Designing a nanobody against a blue copper protein

The surface this nanobody covers is a patch of loops, with a bit of helix at one side, on a blue (type 1) copper domain-containing protein from Halobacteria. It mixes small polar residues and a few charges with proline, valine, leucine and tyrosine. All the structures and binding effects described here are computed, and none has been measured.

Target sequence: MKGAAGFDGSVADETDAKSPTVKVGAQSEKGPYAFDPAVIRVSTGTEVTWQWTGKGSVHNVVAKGGAFSSGDPVSDASATYSHTFEESGTYLYYCDPHRSLGMKGAVVVEK

Starting nanobody: QVQLQESGGGLVQAGGSLRLSCAASGNTSSIYEIGWYRQAPGKEREFVAAITIYGDTYYADSVKGRFTISRDNAKNTVYLQMNSLKPEDTAVYYCASEGNGYWGQGTQVTVSS

The predicted pose of the binder on its target:
Amino acid sequence: MKGAAGFDGSVADETDAKSPTVKVGAQSEKGPYAFDPAVIRVSTGTEVTWQWTGKGSVHNVVAKGGAFSSGDPVSDASATYSHTFEESGTYLYYCDPHRSLGMKGAVVVEK
Amino acid sequence: QVQLQESGGGLVQAGGSLRLSCAASGNTSSIYEIGWYRQAPGKEREFVAAITIYGDTYYADSVKGRFTISRDNAKNTVYLQMNSLKPEDTAVYYCASEGNGYWGQGTQVTVSS
Repeated sequence: MKGAAGFDGSVADETDAKSPTVKVGAQSEKGPYAFDPAVIRVSTGTEVTWQWTGKGSVHNVVAKGGAFSSGDPVSDASATYSHTFEESGTYLYYCDPHRSLGMKGAVVVEK
Repeated sequence: QVQLQESGGGLVQAGGSLRLSCAASGNTSSIYEIGWYRQAPGKEREFVAAITIYGDTYYADSVKGRFTISRDNAKNTVYLQMNSLKPEDTAVYYCASEGNGYWGQGTQVTVSS
């Protein structure tokens, strides 16, 4: 996660959460180009929901390697995207329009 | 500091066209993208279009196919070509670099039926 906007080095432990959320377009030193939390840890079978803040023009959520994608970037503050993680592993993802600004995150999935 | 100044607004009949300009001045080296936003009376400001320093463009669904954003790097100017205008496009249009917190003062676009 080196270079991720808004990342403070910590992992948000959500392994006991049923429906953890991640903000899309959270404030960082470079503007509203962060995922918050940037790194989240969940159990297998967890549905993670990304919730847009409506800041930072358009955003999307795209997995490295294509395991999940929210599709075309959108700007609507009411937009959400969900994905259920069935298999353990570390899933890196980014916002395609703002990837070069460090708008990226990770989901760490544990059994 | 960066200043953004919009121009090109006005009154146009439905089906008509306008081109908005956004002139950027000052120290623009930190700007990654410039966008257009609009606000109609009694509504929240909404995203219209954006262009990055790499030339990638993005549009709100409500304007796709009708509006085109472009830039002229030599003039430090971003344009919004608005075609097939509808009364629903009536708003104050703002040019912004939202990531840096720079906003223009806005230009009124009024589309009559």

Residues are numbered sequentially along each chain, not by an antibody scheme. In the starting model, the binder's Tyr32 rests on target Leu101, and its Glu33 hydrogen bonds to target Ser57 and His98. The binder's Phe47 and Tyr58 both lie against target Val58, while its Glu98 reaches the target loop from Lys55 to Ser57. Each trial mutates the best design so far, which at first is this one.

1. Is the binder predicted to hold the target more tightly with tyrosine 32 changed to isoleucine and glycine 99 to arginine? No, predicted binding is weaker. In CDR1, Tyr32 leans on target Leu101, while Gly99 in CDR3 grazes target Gly31, Pro32 and Tyr33. The variant cannot be placed reliably on the target, so its contacts are unknown and neither mutation can be singled out.

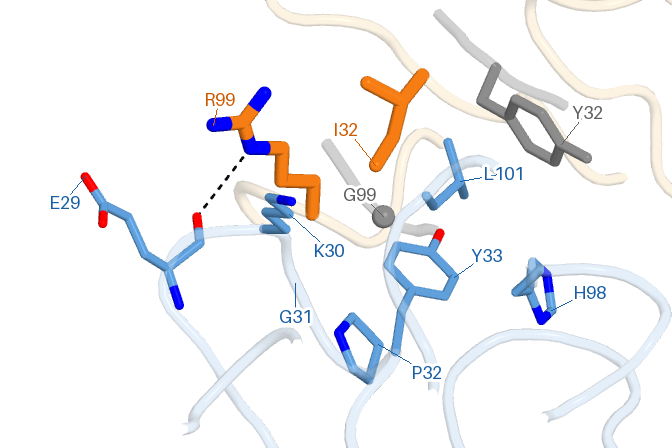
Tyrosine 32 to isoleucine and glycine 99 to arginine near target Pro32, Tyr33 and Leu101, with old side chains gray, new ones orange and target residues blue. Only one of the repeated predictions is pictured each time, with dashes for its possible hydrogen bonds; only those that persist from model to model count as bonds in the text.

2. Should glycine 99 to tyrosine, on its own, be expected to gain binding? No, it is predicted to lose binding. Again no trustworthy pose emerges. Glycine has no side chain and can take backbone shapes that other residues resist, so a large ring may simply not fit beside the target's Gly31 to Tyr33 loop.

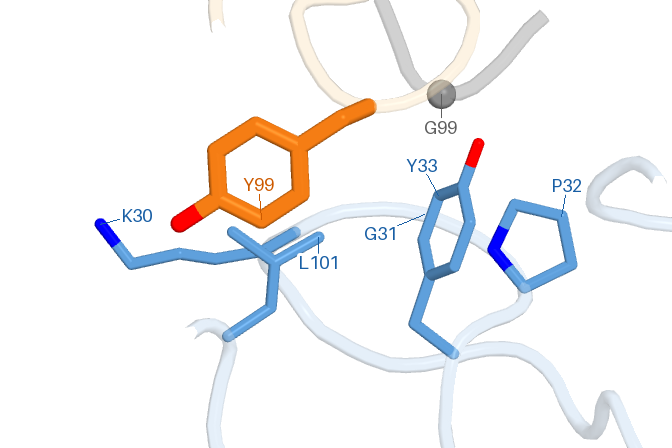
Glycine 99 to tyrosine beside target Gly31, Pro32 and Tyr33.

3. Does tyrosine 58 to arginine improve modelled recognition of the target? No, modelled recognition worsens. This CDR2 tyrosine sits against target Val58 and Pro97, and with arginine the complex becomes uncertain. A long, charged side chain is plausibly a poor partner for those two nonpolar residues.

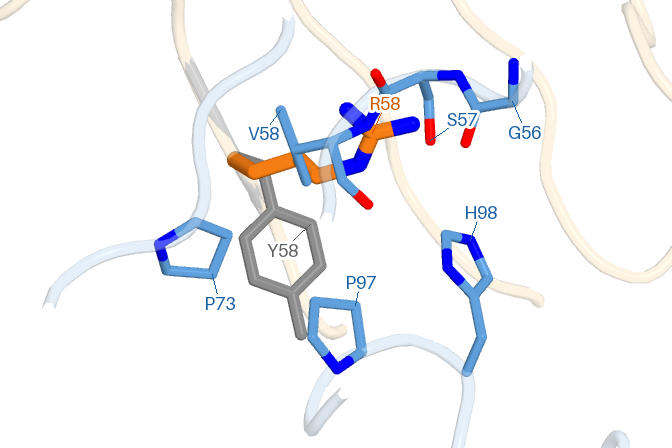
Tyrosine 58 to arginine near target Val58 and Pro97, with the variant laid onto the earlier pose.

4. How does glycine in place of glutamate 33 compare with the best design so far? It is predicted to underperform. The CDR1 glutamate hydrogen bonds to target Ser57 and His98, and glycine has no side chain to make either bond. The variant finds no dependable binding position, which suggests that these bonds help anchor the nanobody.

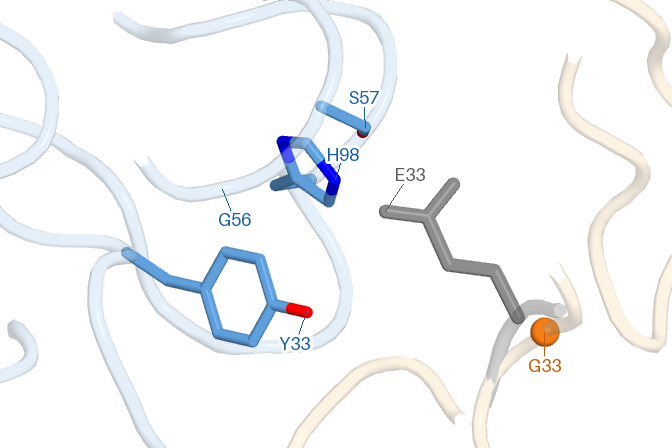
Glutamate 33 to glycine near target Ser57 and His98, with the variant laid onto the earlier pose.

5. Do tyrosine 54 to leucine and glycine 99 to proline make a poorer binder? Yes, a poorer one by prediction. Beforehand, Tyr54 in CDR2 only brushes target Ser100, and Gly99 skims the loop around target Pro32. Proline would stiffen the CDR3 backbone, but with two mutations and no reliable structure, the cause stays open.

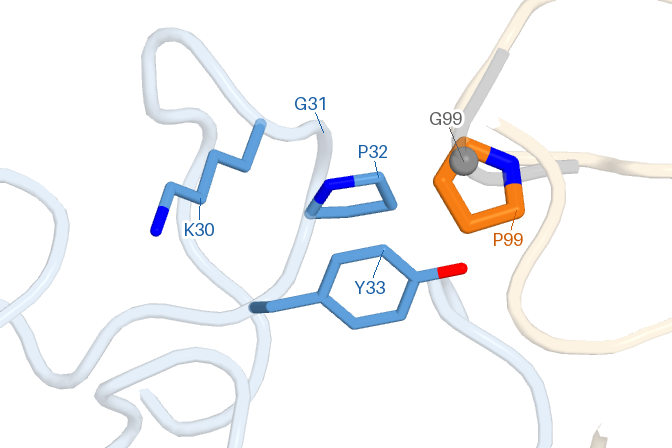
Glycine 99 to proline near target Gly31, Pro32 and Tyr33, with the variant laid onto the earlier pose.

6. Would the binder do better or worse after glutamate 33 to aspartate? Worse, the prediction says. Aspartate keeps the negative charge but is one carbon shorter, and this variant also lacks a convincing pose. Charge alone seems insufficient: the side chain probably needs glutamate's length to reach target Ser57 and His98.

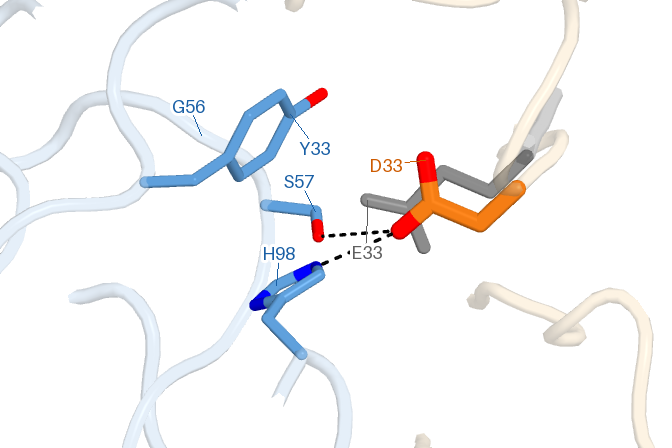
Glutamate 33 to aspartate near target Ser57 and His98.

7. Does aspartate 56 to tyrosine tighten predicted binding? Yes, by a large margin. The CDR2 aspartate has no lasting contact with the target, whereas tyrosine lies against target Asp96 and Pro97 and hydrogen bonds to Asp96. Aromatic rings stack well on proline, and removing a negative charge near the target's aspartate may also help. This becomes the best design so far.

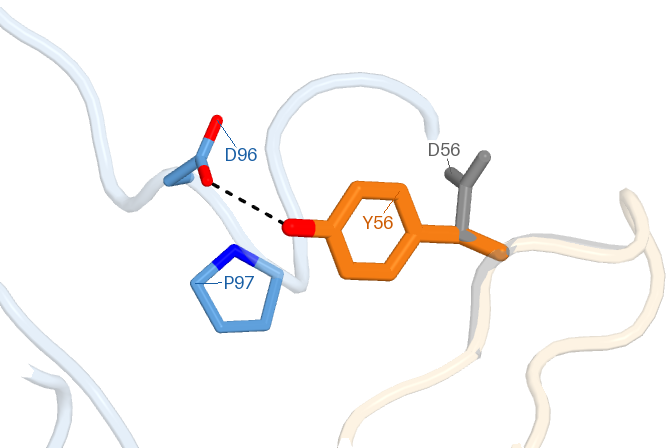
Aspartate 56 to tyrosine near target Asp96 and Pro97, with the old binder laid onto the new pose.

8. Should tyrosine 32 to valine with glycine 99 to serine count as a gain in binding? No, the pair computes as a loss. Val32 keeps target Leu101 and trades target Lys30 for Tyr33. Ser99 also meets target Tyr33, and the binder's Glu98 gains a hydrogen bond to the backbone of target Ser57. These contacts do not explain the decline, and neither mutation is kept.

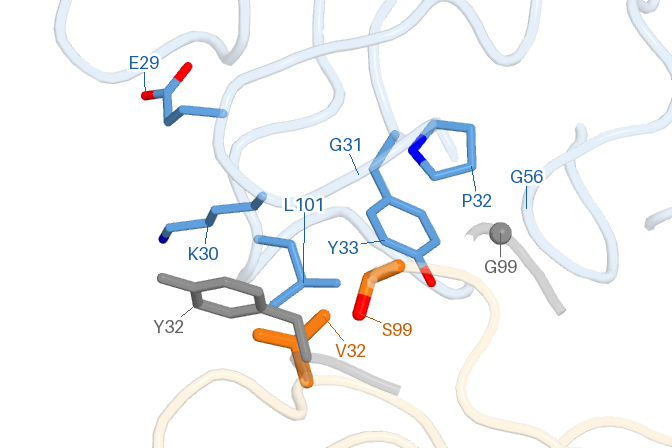
Tyrosine 32 to valine and glycine 99 to serine near target Lys30, Tyr33 and Leu101.

9. Do tyrosine 32 to tryptophan and tyrosine 54 to glutamine improve recognition? No, it is predicted to worsen. Trp32 touches the same target residues as the tyrosine, Lys30 and Leu101. Tyr54 now nestles against target Ser100 and Leu101, but glutamine only grazes Ser100. The binder's Glu33 also loses its bond to target Tyr33 and its packing with His98, and binder Tyr58 leaves target Pro73. The damage thus spreads, though either mutation could be responsible.

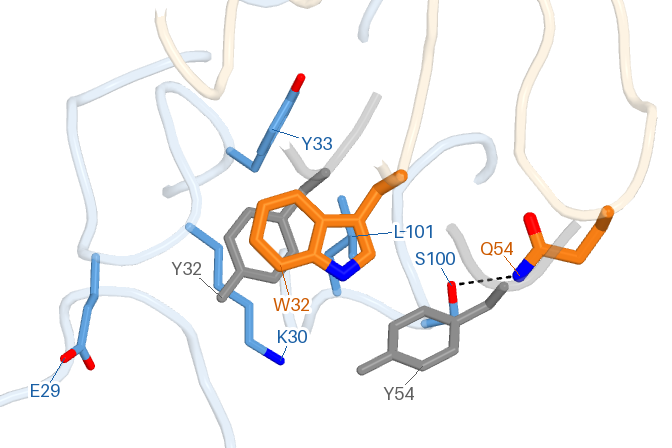
Tyrosine 32 to tryptophan and tyrosine 54 to glutamine near target Lys30, Ser100 and Leu101.

10. How does the binder fare with tyrosine 56 to aspartate and glycine 99 to serine? It is predicted to fall far below the best design so far. Asp56 hydrogen bonds to target Ser100 but gives up target Asp96 and Pro97. Ser99 adds contact with target Pro32 and a hydrogen bond to Tyr33. Since this reverses the large gain of trial 7, the missing tyrosine is probably the main cause.

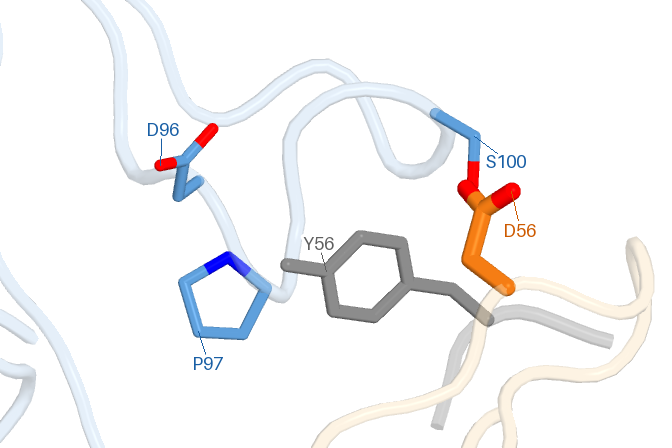
Tyrosine 56 to aspartate near target Asp96, Pro97 and Ser100.

11. Is the variant with tyrosine 32 to valine and tyrosine 58 to threonine a poorer binder? No, it is predicted to be a better one. Val32 again swaps target Lys30 for Tyr33 while holding Leu101. Thr58 keeps target Val58 and lets go of Pro73. Compact, branched side chains may fit these nonpolar spots more snugly, although the credit cannot be divided. Both mutations are carried forward.

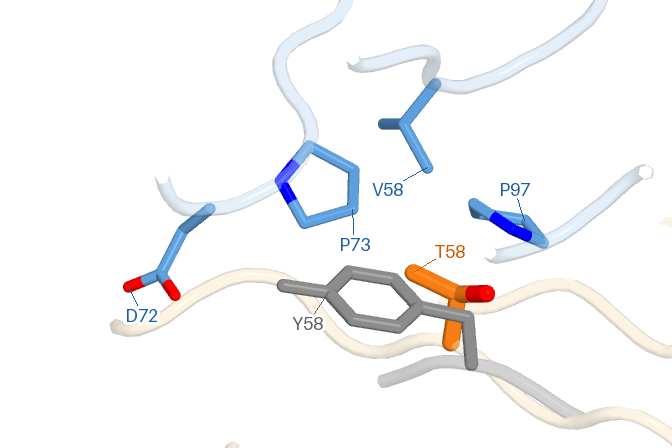
Tyrosine 58 to threonine near target Val58, Pro73 and Pro97.

12. Would binding be better or worse after alanine 50 to serine? Neither, it is expected to be similar. Both residues make only glancing contact with target Ser57 from CDR2, and the added hydroxyl finds no hydrogen bond on the target. Alanine stays.

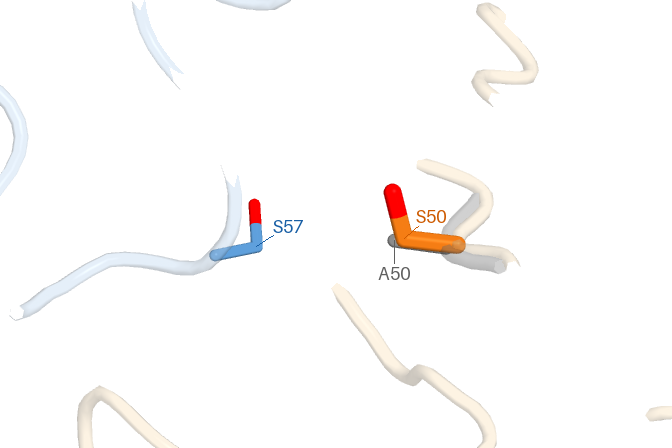
Alanine 50 to serine beside target Ser57.

13. Does the binder grip more tightly with glutamate 33 to glutamine and threonine 52 to isoleucine? No, predicted binding is far weaker. Gln33 still bonds to target Ser57 and His98, but loses the hydrogen bond to target Tyr33 and the packing against His98. In CDR2, Ile52 presses on target His98 and Leu101, which threonine hardly reaches. Losing the carboxylate would fit the earlier results at position 33, but crowding by isoleucine is also possible.

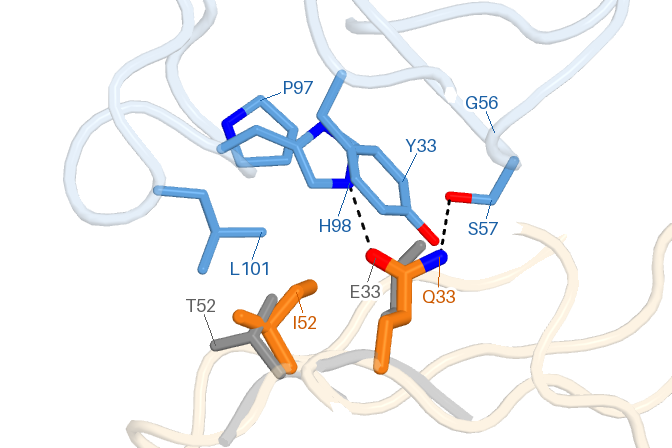
Glutamate 33 to glutamine and threonine 52 to isoleucine near target Tyr33, Ser57, His98 and Leu101.

14. Should glycine 55 to aspartate with glutamate 98 to isoleucine be expected to gain binding? Yes, a gain is predicted. Binder position 55 in CDR2 makes no stable target contact either way. In CDR3, Ile98 gives up glutamate's contact with target Lys55 and its bond to the Gly56 backbone, and settles against target Gly56 and Ser57. Binder Thr58 now reaches target Pro97, and the backbone of binder Gly99 bonds to target Tyr33. A closer nonpolar fit at 98 is the likelier explanation, though it is not tested alone. Both mutations are kept.

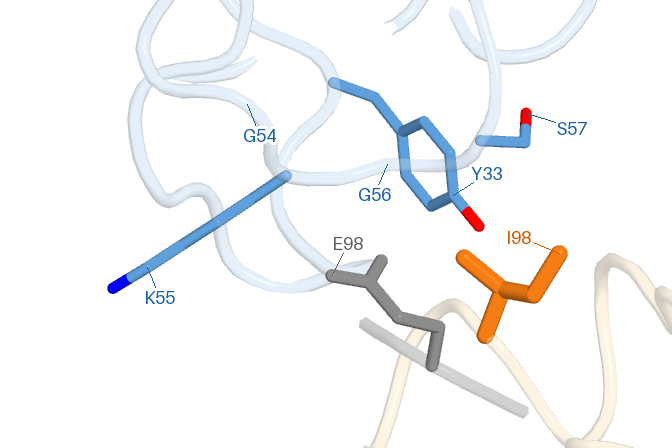
Glutamate 98 to isoleucine near target Lys55, Gly56 and Ser57.

15. Does tyrosine 56 to arginine improve recognition of the target? No, predicted recognition is about the same. Tyrosine lies against target Asp96 and Pro97, while arginine forms a salt bridge with Asp96 and still covers Pro97. These appear to be comparable ways of engaging the same pair. The design retains tyrosine.

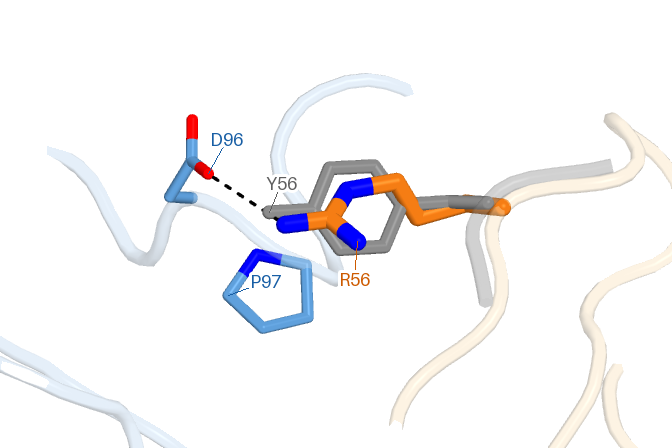
Tyrosine 56 to arginine near target Asp96 and Pro97.

16. How does glycine 99 to aspartate compare with the best design so far? It is predicted to do worse. Asp99 preserves the backbone hydrogen bond to target Tyr33 and adds contact with that residue, so no lost interaction accounts for the result. Every variant replacing this glycine has lost ground, hinting that CDR3 needs its flexibility or small size.

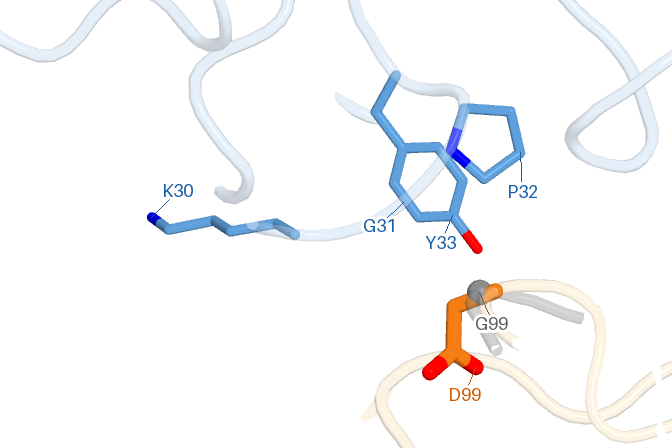
Glycine 99 to aspartate near target Pro32 and Tyr33.

17. Do tyrosine 56 to aspartate and isoleucine 98 to glutamate make a poorer binder? Yes, according to the prediction. Asp56 exchanges target Asp96 and Pro97 for a hydrogen bond to Ser100. Glu98 returns to target Lys55 and bonds to the backbone of Gly56 and Ser57, while binder Gly99 loses its bond to target Tyr33. The new polar contacts apparently do not repay what is lost, and both reversions are dropped.

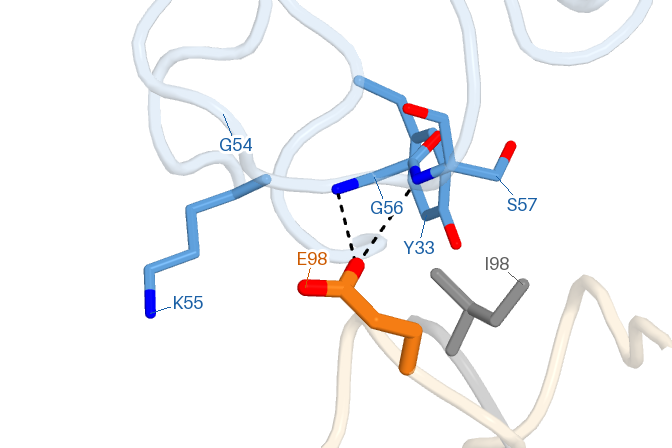
Isoleucine 98 to glutamate near target Lys55, Gly56 and Ser57.

The best design overall comes from trial 14. It carries Val32, Asp55, Tyr56, Thr58 and Ile98, has a confidently modelled interface, and is predicted to bind far better than the starting nanobody.

Final sequence: QVQLQESGGGLVQAGGSLRLSCAASGNTSSIVEIGWYRQAPGKEREFVAAITIYDYTTYADSVKGRFTISRDNAKNTVYLQMNSLKPEDTAVYYCASIGNGYWGQGTQVTVSS

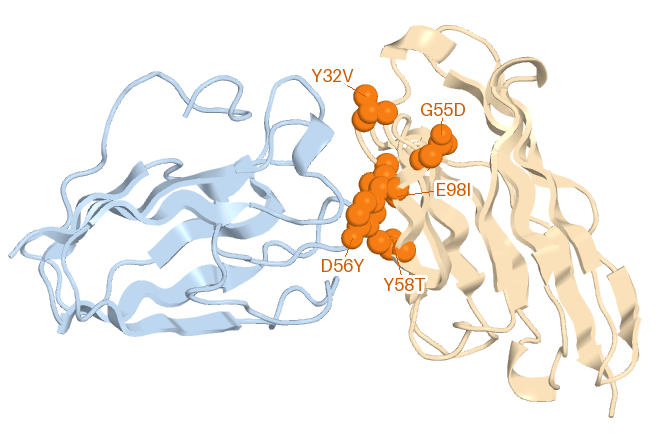
The whole final complex, with the target pale blue, the binder pale orange and side chains that differ from the start as orange spheres.

For this target, the predictions favor a polar anchor surrounded by close packing. The anchor is the binder's Glu33, bonded to target Tyr33, Ser57 and His98. Binder position 56 wants a long side chain that covers target Pro97 and engages Asp96, with tyrosine and arginine serving about equally.

Around these, the favored binder has Val32 against target Tyr33 and Leu101, Thr58 against target Val58 and Pro97, and Ile98 against target Gly56 and Ser57, although each arrived as half of a pair. Its Tyr54 covers target Ser100 and Leu101, and its framework Phe47, never varied, covers target Ser57 and Val58.

The predictions argue against shortening or neutralizing the binder's Glu33, placing aspartate at 56 or arginine at 58, and replacing Gly99. At that last position, even side chains that add contacts come with weaker predicted binding.